The target is Immunity protein 50 from Streptomyces.

Target sequence: MQIKCETWVPSHETRMLDLADIPLVYRDAKESASPTFTWNDLGDEVLIVVVGDDYSTVTLMREDTFYNLAISDSVDMREIQVSGDIAMWPEGQVLPRELGLEVLLRVPDVESLVREYRWEEQ

Starting antibody Fv, numbered sequentially along each chain: VH: EVQLVESGGGLVQPGGSLRLSCAASGFTISMGSMHWVRQAPGKGLEWVASIKASSGYTSYADSVKGRFTISADTSKNTAYLQMNSLRAEDTAVYYCARGNGRGPPSRLIFTYWGQGTLVTVSS VL: DIQMTQSPSSLSASVGDRVTITCRASQSIGGFLAWYQQKPGKAPKLLIYSVKKLQSGVPSRFSGSRSGTDFTLTISSLQPEDFATYYCQQGDLSTGIFTFGQGTKVEIK

Predicted complex (target, then binder):
Amino acid sequence: MQIKCETWVPSHETRMLDLADIPLVYRDAKESASPTFTWNDLGDEVLIVVVGDDYSTVTLMREDTFYNLAISDSVDMREIQVSGDIAMWPEGQVLPRELGLEVLLRVPDVESLVREYRWEEQ
Amino acid sequence: EVQLVESGGGLVQPGGSLRLSCAASGFTISMGSMHWVRQAPGKGLEWVASIKASSGYTSYADSVKGRFTISADTSKNTAYLQMNSLRAEDTAVYYCARGNGRGPPSRLIFTYWGQGTLVTVSS
Amino acid sequence: DIQMTQSPSSLSASVGDRVTITCRASQSIGGFLAWYQQKPGKAPKLLIYSVKKLQSGVPSRFSGSRSGTDFTLTISSLQPEDFATYYCQQGDLSTGIFTFGQGTKVEIK
């Protein structure tokens, strides 16, 4: 099982990583490169993790619906880097950096992720 | 309120050049992606080019690659399409478009559109 | 290269009819499918994104669905303002390349 790692700055680069390689690559990732980790991007269930220097975000697609992992109800908006873009993101869905890694390492067990975390429909 | 206003269309001879502008208001173009989509008279929509303003990443349809260049000037809140080596088949209304600037890249949509500018390439 | 093939190319219908438009992707595209409405002389308008999610302000008579690589736009009860051309569109998350279907013109019967 492989995870797609993309960086967008200075140019778009793609790597396919085994789960065993993810912790090192993730912890070395820099917000300045706009890193994104994607599991199963053309499948029926997709997990997308965006990584910043002190934050992460997690998006889950299942049954053609996109959800963001939420750790609070805050709807205040924050600018973050997302796959080479700047996007406005609800603060309650901007996560600690290490939470994104924890979630990413649990694929393909989507059912446990759905049970264990709070998800807000986009 | 988000608005996109295209300008710079007109008549040009084959092999000529033209630069289109898309002036944006109601949002900052450094947030999100800007796109050009064209429609030849009586035909369907064709995506032409996109830019992720923050990273500078660009993508192009095969039909225009090497001839067209998309760019952005964040100080003027304006996106551009430089069109070189124009051909008769480039005749179209050119729309500027943008996503909503929110949410994950997985949406990959054109939420806001300008009204278009006509480019006519004929002898 | 991903191709999006719409059917039918055109159809005639009456107010109140149920209308179904199909868009087939040449390969798997996941959930990255949107629908647009365009009236003559106007820019396209986003109706549906992520296969089935209605854009704000779009009436609930519009719906979207998927079966494999076949995507469907349904108008449950056609209204006078729905006579237009409809386009599907996919986007590729990694390449940033987009493809439209060729369009389906819905005309008054």

All structures and effects described here came from computational predictions assessed at the binding interface, and none was measured.

### Mutant 1

Light-chain F32A, K53H and S94V were predicted to destabilize the complex severely. In the parent, F32 lay against target F66, K53 formed a salt bridge with target E121, and S94 hydrogen-bonded to target K4 and E6. The swaps removed a ring, a full positive charge and a hydroxyl at once. The mutant could not be placed reliably on the target, so the losses could not be separated.

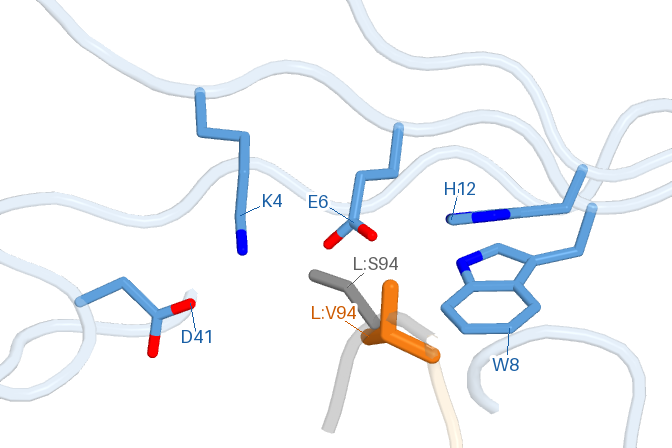
Light-chain S94V near target K4, E6, W8, H12 and D41, with the old side chain gray, the new one orange and target residues blue. In every panel, a dashed line is a polar contact in that particular model; a bond that most other predictions lack is treated as absent in the text.

### Mutant 2

With heavy-chain P104F and S106T, the modelled interface improved. P104 had contacted only target W89. F104 reached target I48, V50, T59, F66, V82 and W89, and its backbone hydrogen-bonded to Q122. A large aromatic ring suits such a mostly hydrophobic patch and probably supplied the gain, since position 106 made no lasting contact before or after. This mutant became the parent.

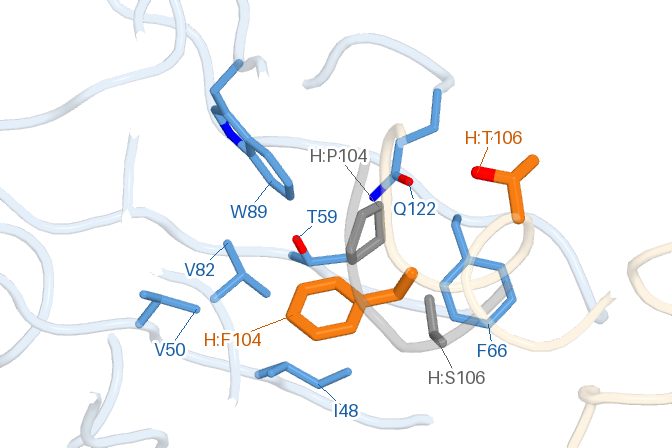
Heavy-chain P104F and S106T with target I48, V50, T59, F66, V82, W89 and Q122.

### Mutant 3

Heavy-chain G32K with light-chain S50D and S94G was expected to hurt badly. G32 had sat close to target D85 and I86, where a lysine may not fit. S50D put a charge where serine had met target F66, and S94G removed the hydroxyl that bonded to target K4 and E6. No dependable binding mode emerged to test these explanations.

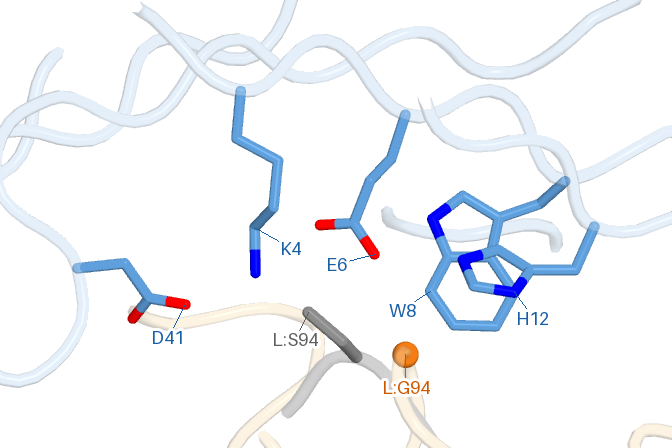
Light-chain S94G with target K4, E6, W8, H12 and D41.

### Mutant 4

The modelled interface deteriorated sharply with heavy-chain Y57F and light-chain L93D. F57 kept the tyrosine's contacts with target W8 and H12. D93 pressed a carboxylate against target W8, where leucine had only grazed W8 and I48. Heavy-chain S33 and K52 also lost their hydrogen bond and salt bridge to target D85. Shielding the new charge from water may have been costly, although the missing tyrosine hydroxyl could also have mattered.

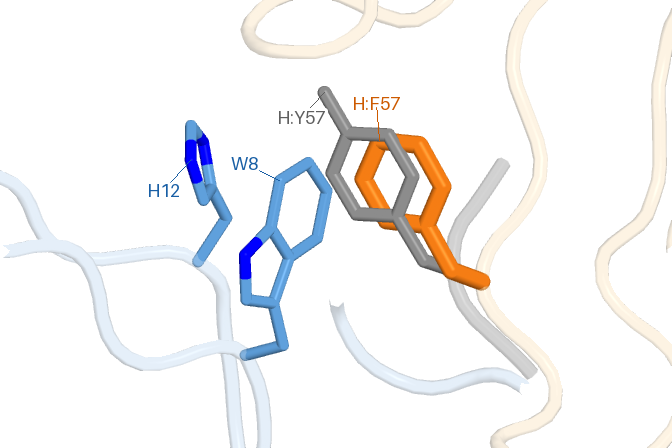
Heavy-chain Y57F with target W8 and H12.

### Mutant 5

The mutant carrying light-chain F32L and S50F was predicted to bind much more weakly. Both original residues rested against target F66. F50 still did, but L32 hardly reached it. Heavy-chain F104 also lost target V50 and T59, suggesting that moving the ring from position 32 to 50 disturbed the neighbouring hydrophobic fit.

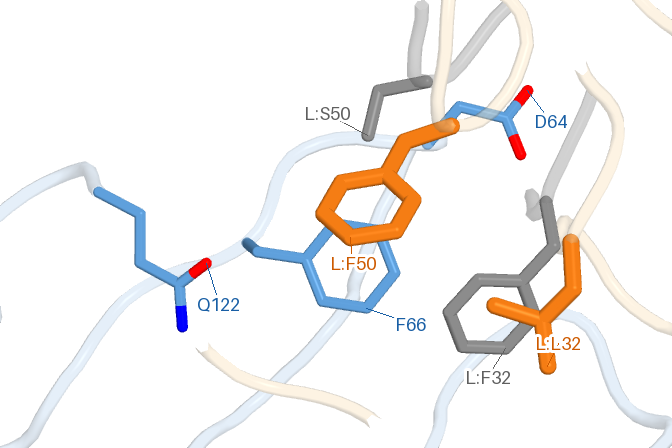
Light-chain S50F and F32L with target D64, F66 and Q122.

### Mutant 6

Light-chain S28N, G30T and L93I left predicted binding essentially unchanged. N28 preserved the serine's hydrogen bond to the backbone of target L42, while positions 30 and 93 remained in only light contact. Hydrogen bonds appeared elsewhere, to target M88 and T65, but the salt bridge from heavy-chain K52 to target D85 disappeared. The changes apparently balanced, and the parent was kept.

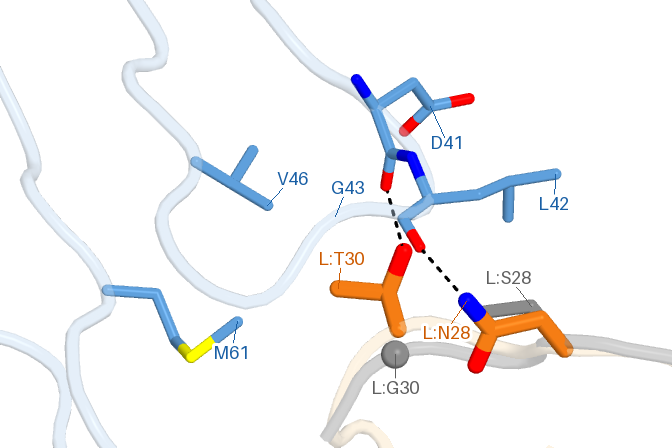
Light-chain G30T and S28N with target D41, L42, G43, V46 and M61.

### Mutant 7

A large predicted destabilization followed heavy-chain K52N, G103I and F104V. V104 retained only target I48 and V82 from the patch the phenylalanine had covered. I103 picked up target F66, W89 and Q122, but that did not rescue the mutant. N52 traded the salt bridge with target D85 for a hydrogen bond and lost target W8. The shorter side chains at 52 and 104 plausibly both contributed.

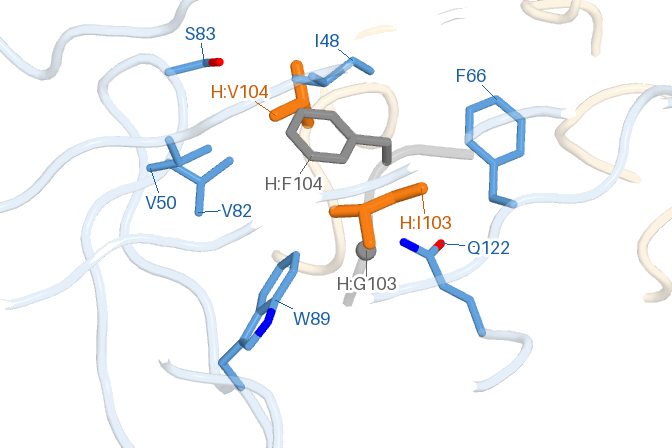
Heavy-chain F104V and G103I with target I48, V50, F66, V82, S83, W89 and Q122.

### Mutant 8

Light-chain S28F and S94K were expected to hurt considerably. F28 lost the serine's hydrogen bond to the backbone of target L42 and only brushed that residue. K94 gave up the bonds to target K4 and E6 and brought its positive charge close to K4, which likely added repulsion.

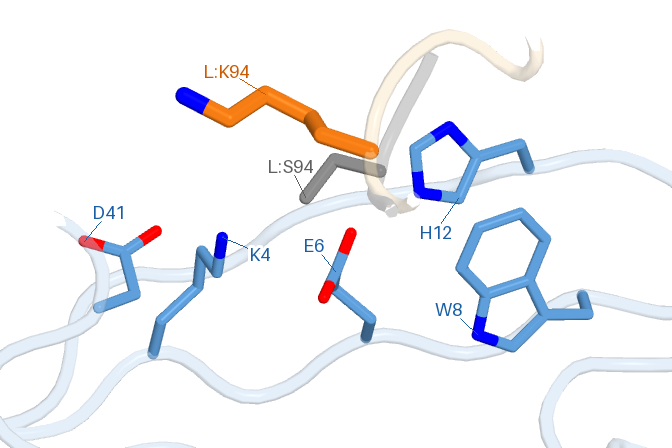
Light-chain S94K with target K4, E6, W8, H12 and D41.

### Mutant 9

Heavy-chain N100D and R102L were predicted to stabilize the complex. Position 100 had no persistent target contact in either form. R102 had skimmed target M88, and L102 skimmed M88 and W89. Leucine may suit those nonpolar neighbours better than arginine, but such faint contacts did not really explain the gain. Both swaps were carried forward.

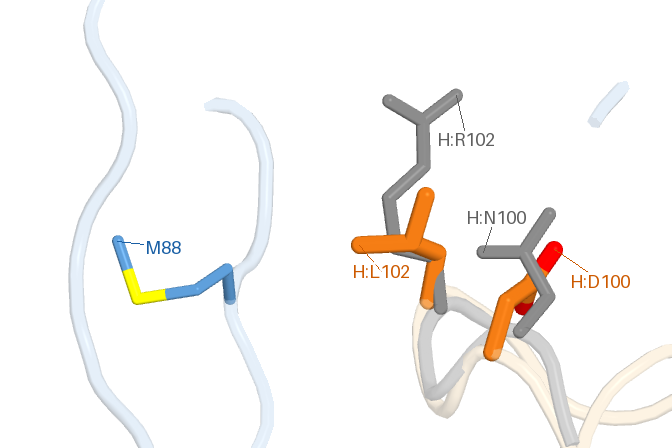
Heavy-chain R102L and N100D with target M88.

### Mutant 10

With heavy-chain M31N, T106W and L108I, the modelled interface deteriorated greatly. M31 had leaned on target I86 and M88, whereas N31 lost M88 and hydrogen-bonded to the I86 backbone. W106 reached target W8, T38 and I48 from a previously uninvolved position, and 108 stayed out of contact. The antibody shifted, and heavy-chain K52 lost its packing against target G84 and D85. Making room for tryptophan may have cost more than its contacts returned.

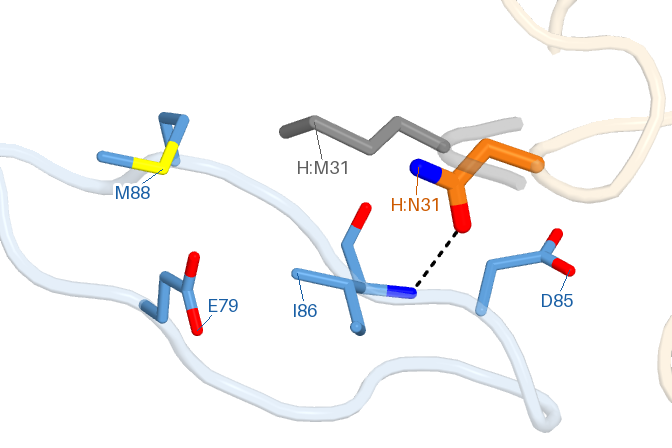
Heavy-chain M31N with target E79, D85, I86 and M88.

### Mutant 11

Heavy-chain R107F with light-chain S94N was predicted to bind more weakly. R107 had formed a salt bridge with target D85 and a hydrogen bond to the V82 backbone. F107 could make neither and simply lay against target V82 and A87. N94 kept a bond to target K4 but exchanged E6 for D41. Either change in polar pairing could have been responsible.

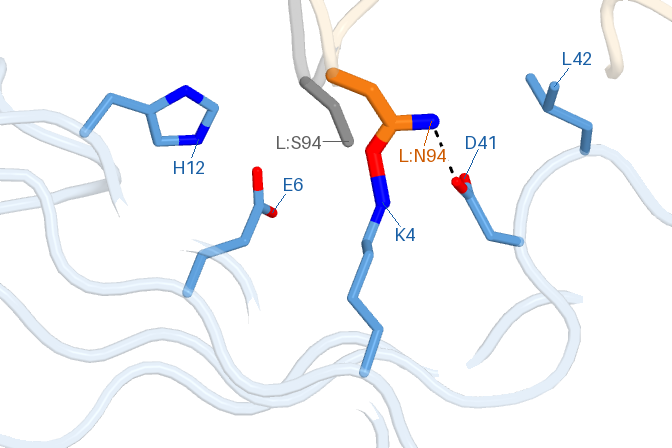
Light-chain S94N with target K4, E6, H12, D41 and L42.

### Mutant 12

Heavy-chain I29Y, A53P and T106G were expected to help. None of the original residues had held a steady target contact. Y29 now settled against target M88, a favorable pairing of an aromatic ring with methionine, while heavy-chain M31 let go of target I86 and M88. P53 grazed target D85, and G106 made no contact. Heavy-chain S30 and S33 gained hydrogen bonds to target E79 and D85, respectively, so a reseating of the first heavy-chain loop may explain the benefit. This became the new parent.

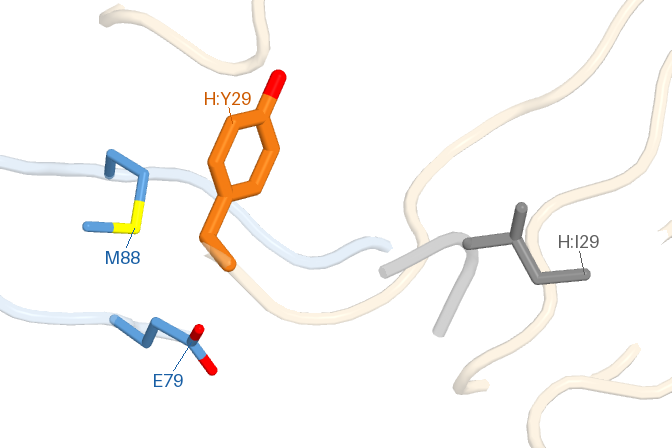
Heavy-chain I29Y with target E79 and M88, with the old binder laid onto the new pose.

### Mutant 13

Heavy-chain G101L and F104M were predicted to destabilize the complex strongly. L101 contacted target D85 and A87 but lost the glycine's backbone hydrogen bond with target M88. M104 only brushed target V82 and W89, where phenylalanine had also covered I48 and T59. As with valine earlier, a hydrophobic side chain without the ring seemed a poor substitute.

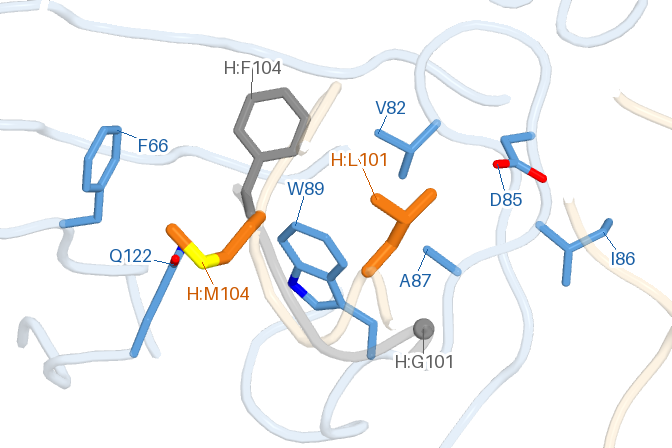
Heavy-chain F104M and G101L with target F66, V82, D85, I86, A87, W89 and Q122.

### Mutant 14

For heavy-chain K52Q, G101V and P105N, the prediction was weaker binding. Q52 stayed against target G84 and D85 but lost the lysine's hydrogen bond to the S83 backbone. V101 kept the backbone bond with target M88, so glycine was not required for it. N105 gained faint contacts with target F66 and Q122, while neighbouring F104 lost target T59, perhaps because proline had helped position the ring.

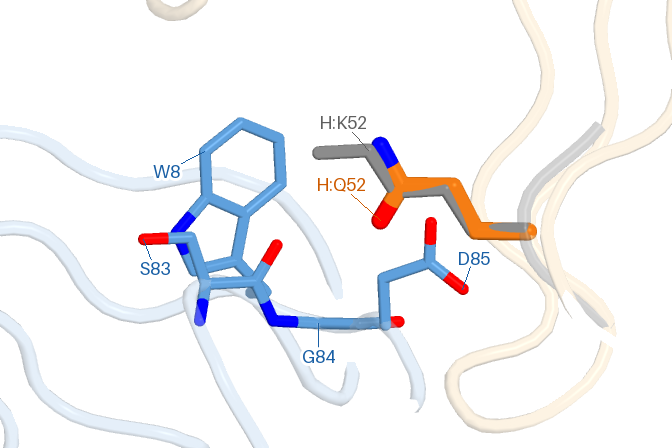
Heavy-chain K52Q with target W8, S83, G84 and D85.

### Mutant 15

The modelled interface deteriorated with light-chain S50G and S94W. G50 lost the serine's contact with target F66. W94 spread across target K4, E6, T38 and D41 and kept the backbone bond to H12, but it no longer hydrogen-bonded to K4 and E6. Covering charged residues without satisfying them was probably a poor trade.

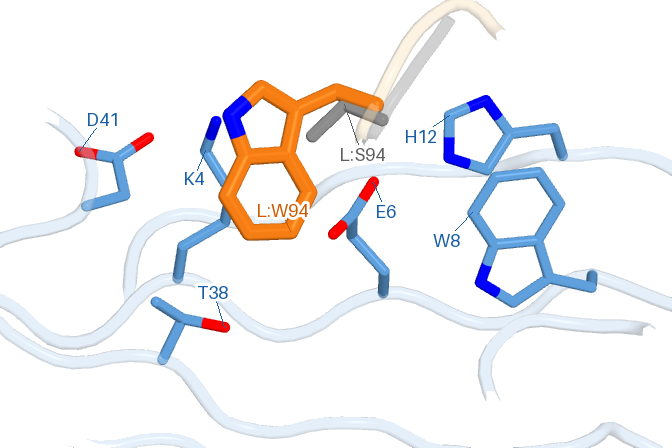
Light-chain S94W with target K4, E6, W8, H12, T38 and D41.

### Mutant 16

Heavy-chain Y29F and R107K with light-chain L93E were predicted to weaken binding greatly. F29 lost the tyrosine's contact with target M88. Position 107, already out of contact in this parent, stayed that way. E93 placed a negative charge near target D85, where leucine had lightly touched W8 and S83. The antibody shifted, and the bonds from heavy-chain S30 to target E79 broke. Charge repulsion and the loss of the Y29 contact were both plausible causes.

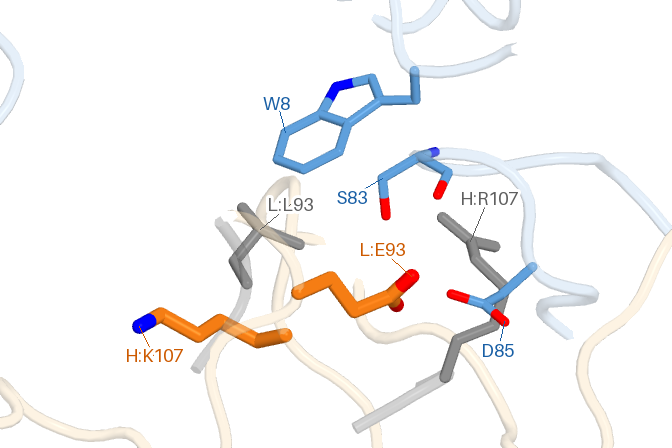
Light-chain L93E and heavy-chain R107K with target W8, S83 and D85, with the old binder laid onto the new pose.

### What the predictions favor

Mutant 12 was the best design, with a confidently modelled interface, and was predicted to bind far more tightly than the start. It carried heavy-chain I29Y, A53P, N100D, R102L, P104F and S106G, with the light chain unchanged.

Final sequence: VH: EVQLVESGGGLVQPGGSLRLSCAASGFTYSMGSMHWVRQAPGKGLEWVASIKPSSGYTSYADSVKGRFTISADTSKNTAYLQMNSLRAEDTAVYYCARGDGLGFPGRLIFTYWGQGTLVTVSS VL: DIQMTQSPSSLSASVGDRVTITCRASQSIGGFLAWYQQKPGKAPKLLIYSVKKLQSGVPSRFSGSRSGTDFTLTISSLQPEDFATYYCQQGDLSTGIFTFGQGTKVEIK

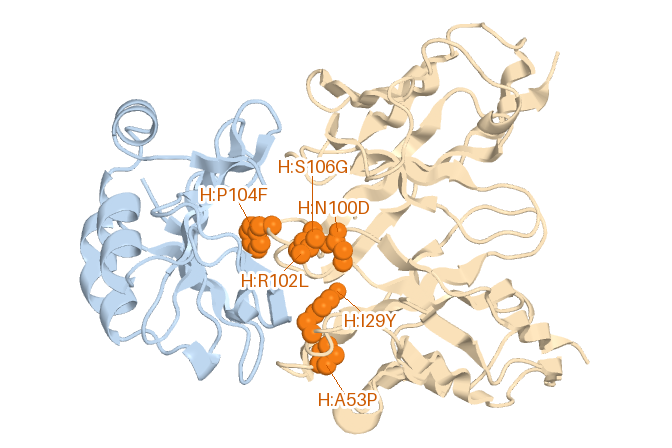
The final complex, with the target pale blue, the binder pale orange and side chains that differ from the start as orange spheres.

Every mutant combined swaps, so preferences at single positions remain inferences. The predictions favored an aromatic ring at heavy-chain 104, filling the patch formed by target I48, T59, V82 and W89. Along target E79 to M88, they favored heavy-chain Y29 against M88, hydrogen-bonding serines at 30, 33, 54 and 55, lysine at 52 and a backbone bond from G101. Heavy-chain Y57 covered target W8 and H12.

On the light chain, the favored arrangement was F32 and a small S50 against target F66, a small polar residue at 28 for the target L42 backbone, and R66 paired with target D64. Serine was preferred at 94, beside target K4 and E6, since every mutant that replaced it fared worse.

The predictions argued against acidic residues at light-chain 93, a positive charge beside target K4, smaller or more flexible side chains at heavy-chain 104, and bulk that adds contacts at the expense of existing hydrogen bonds.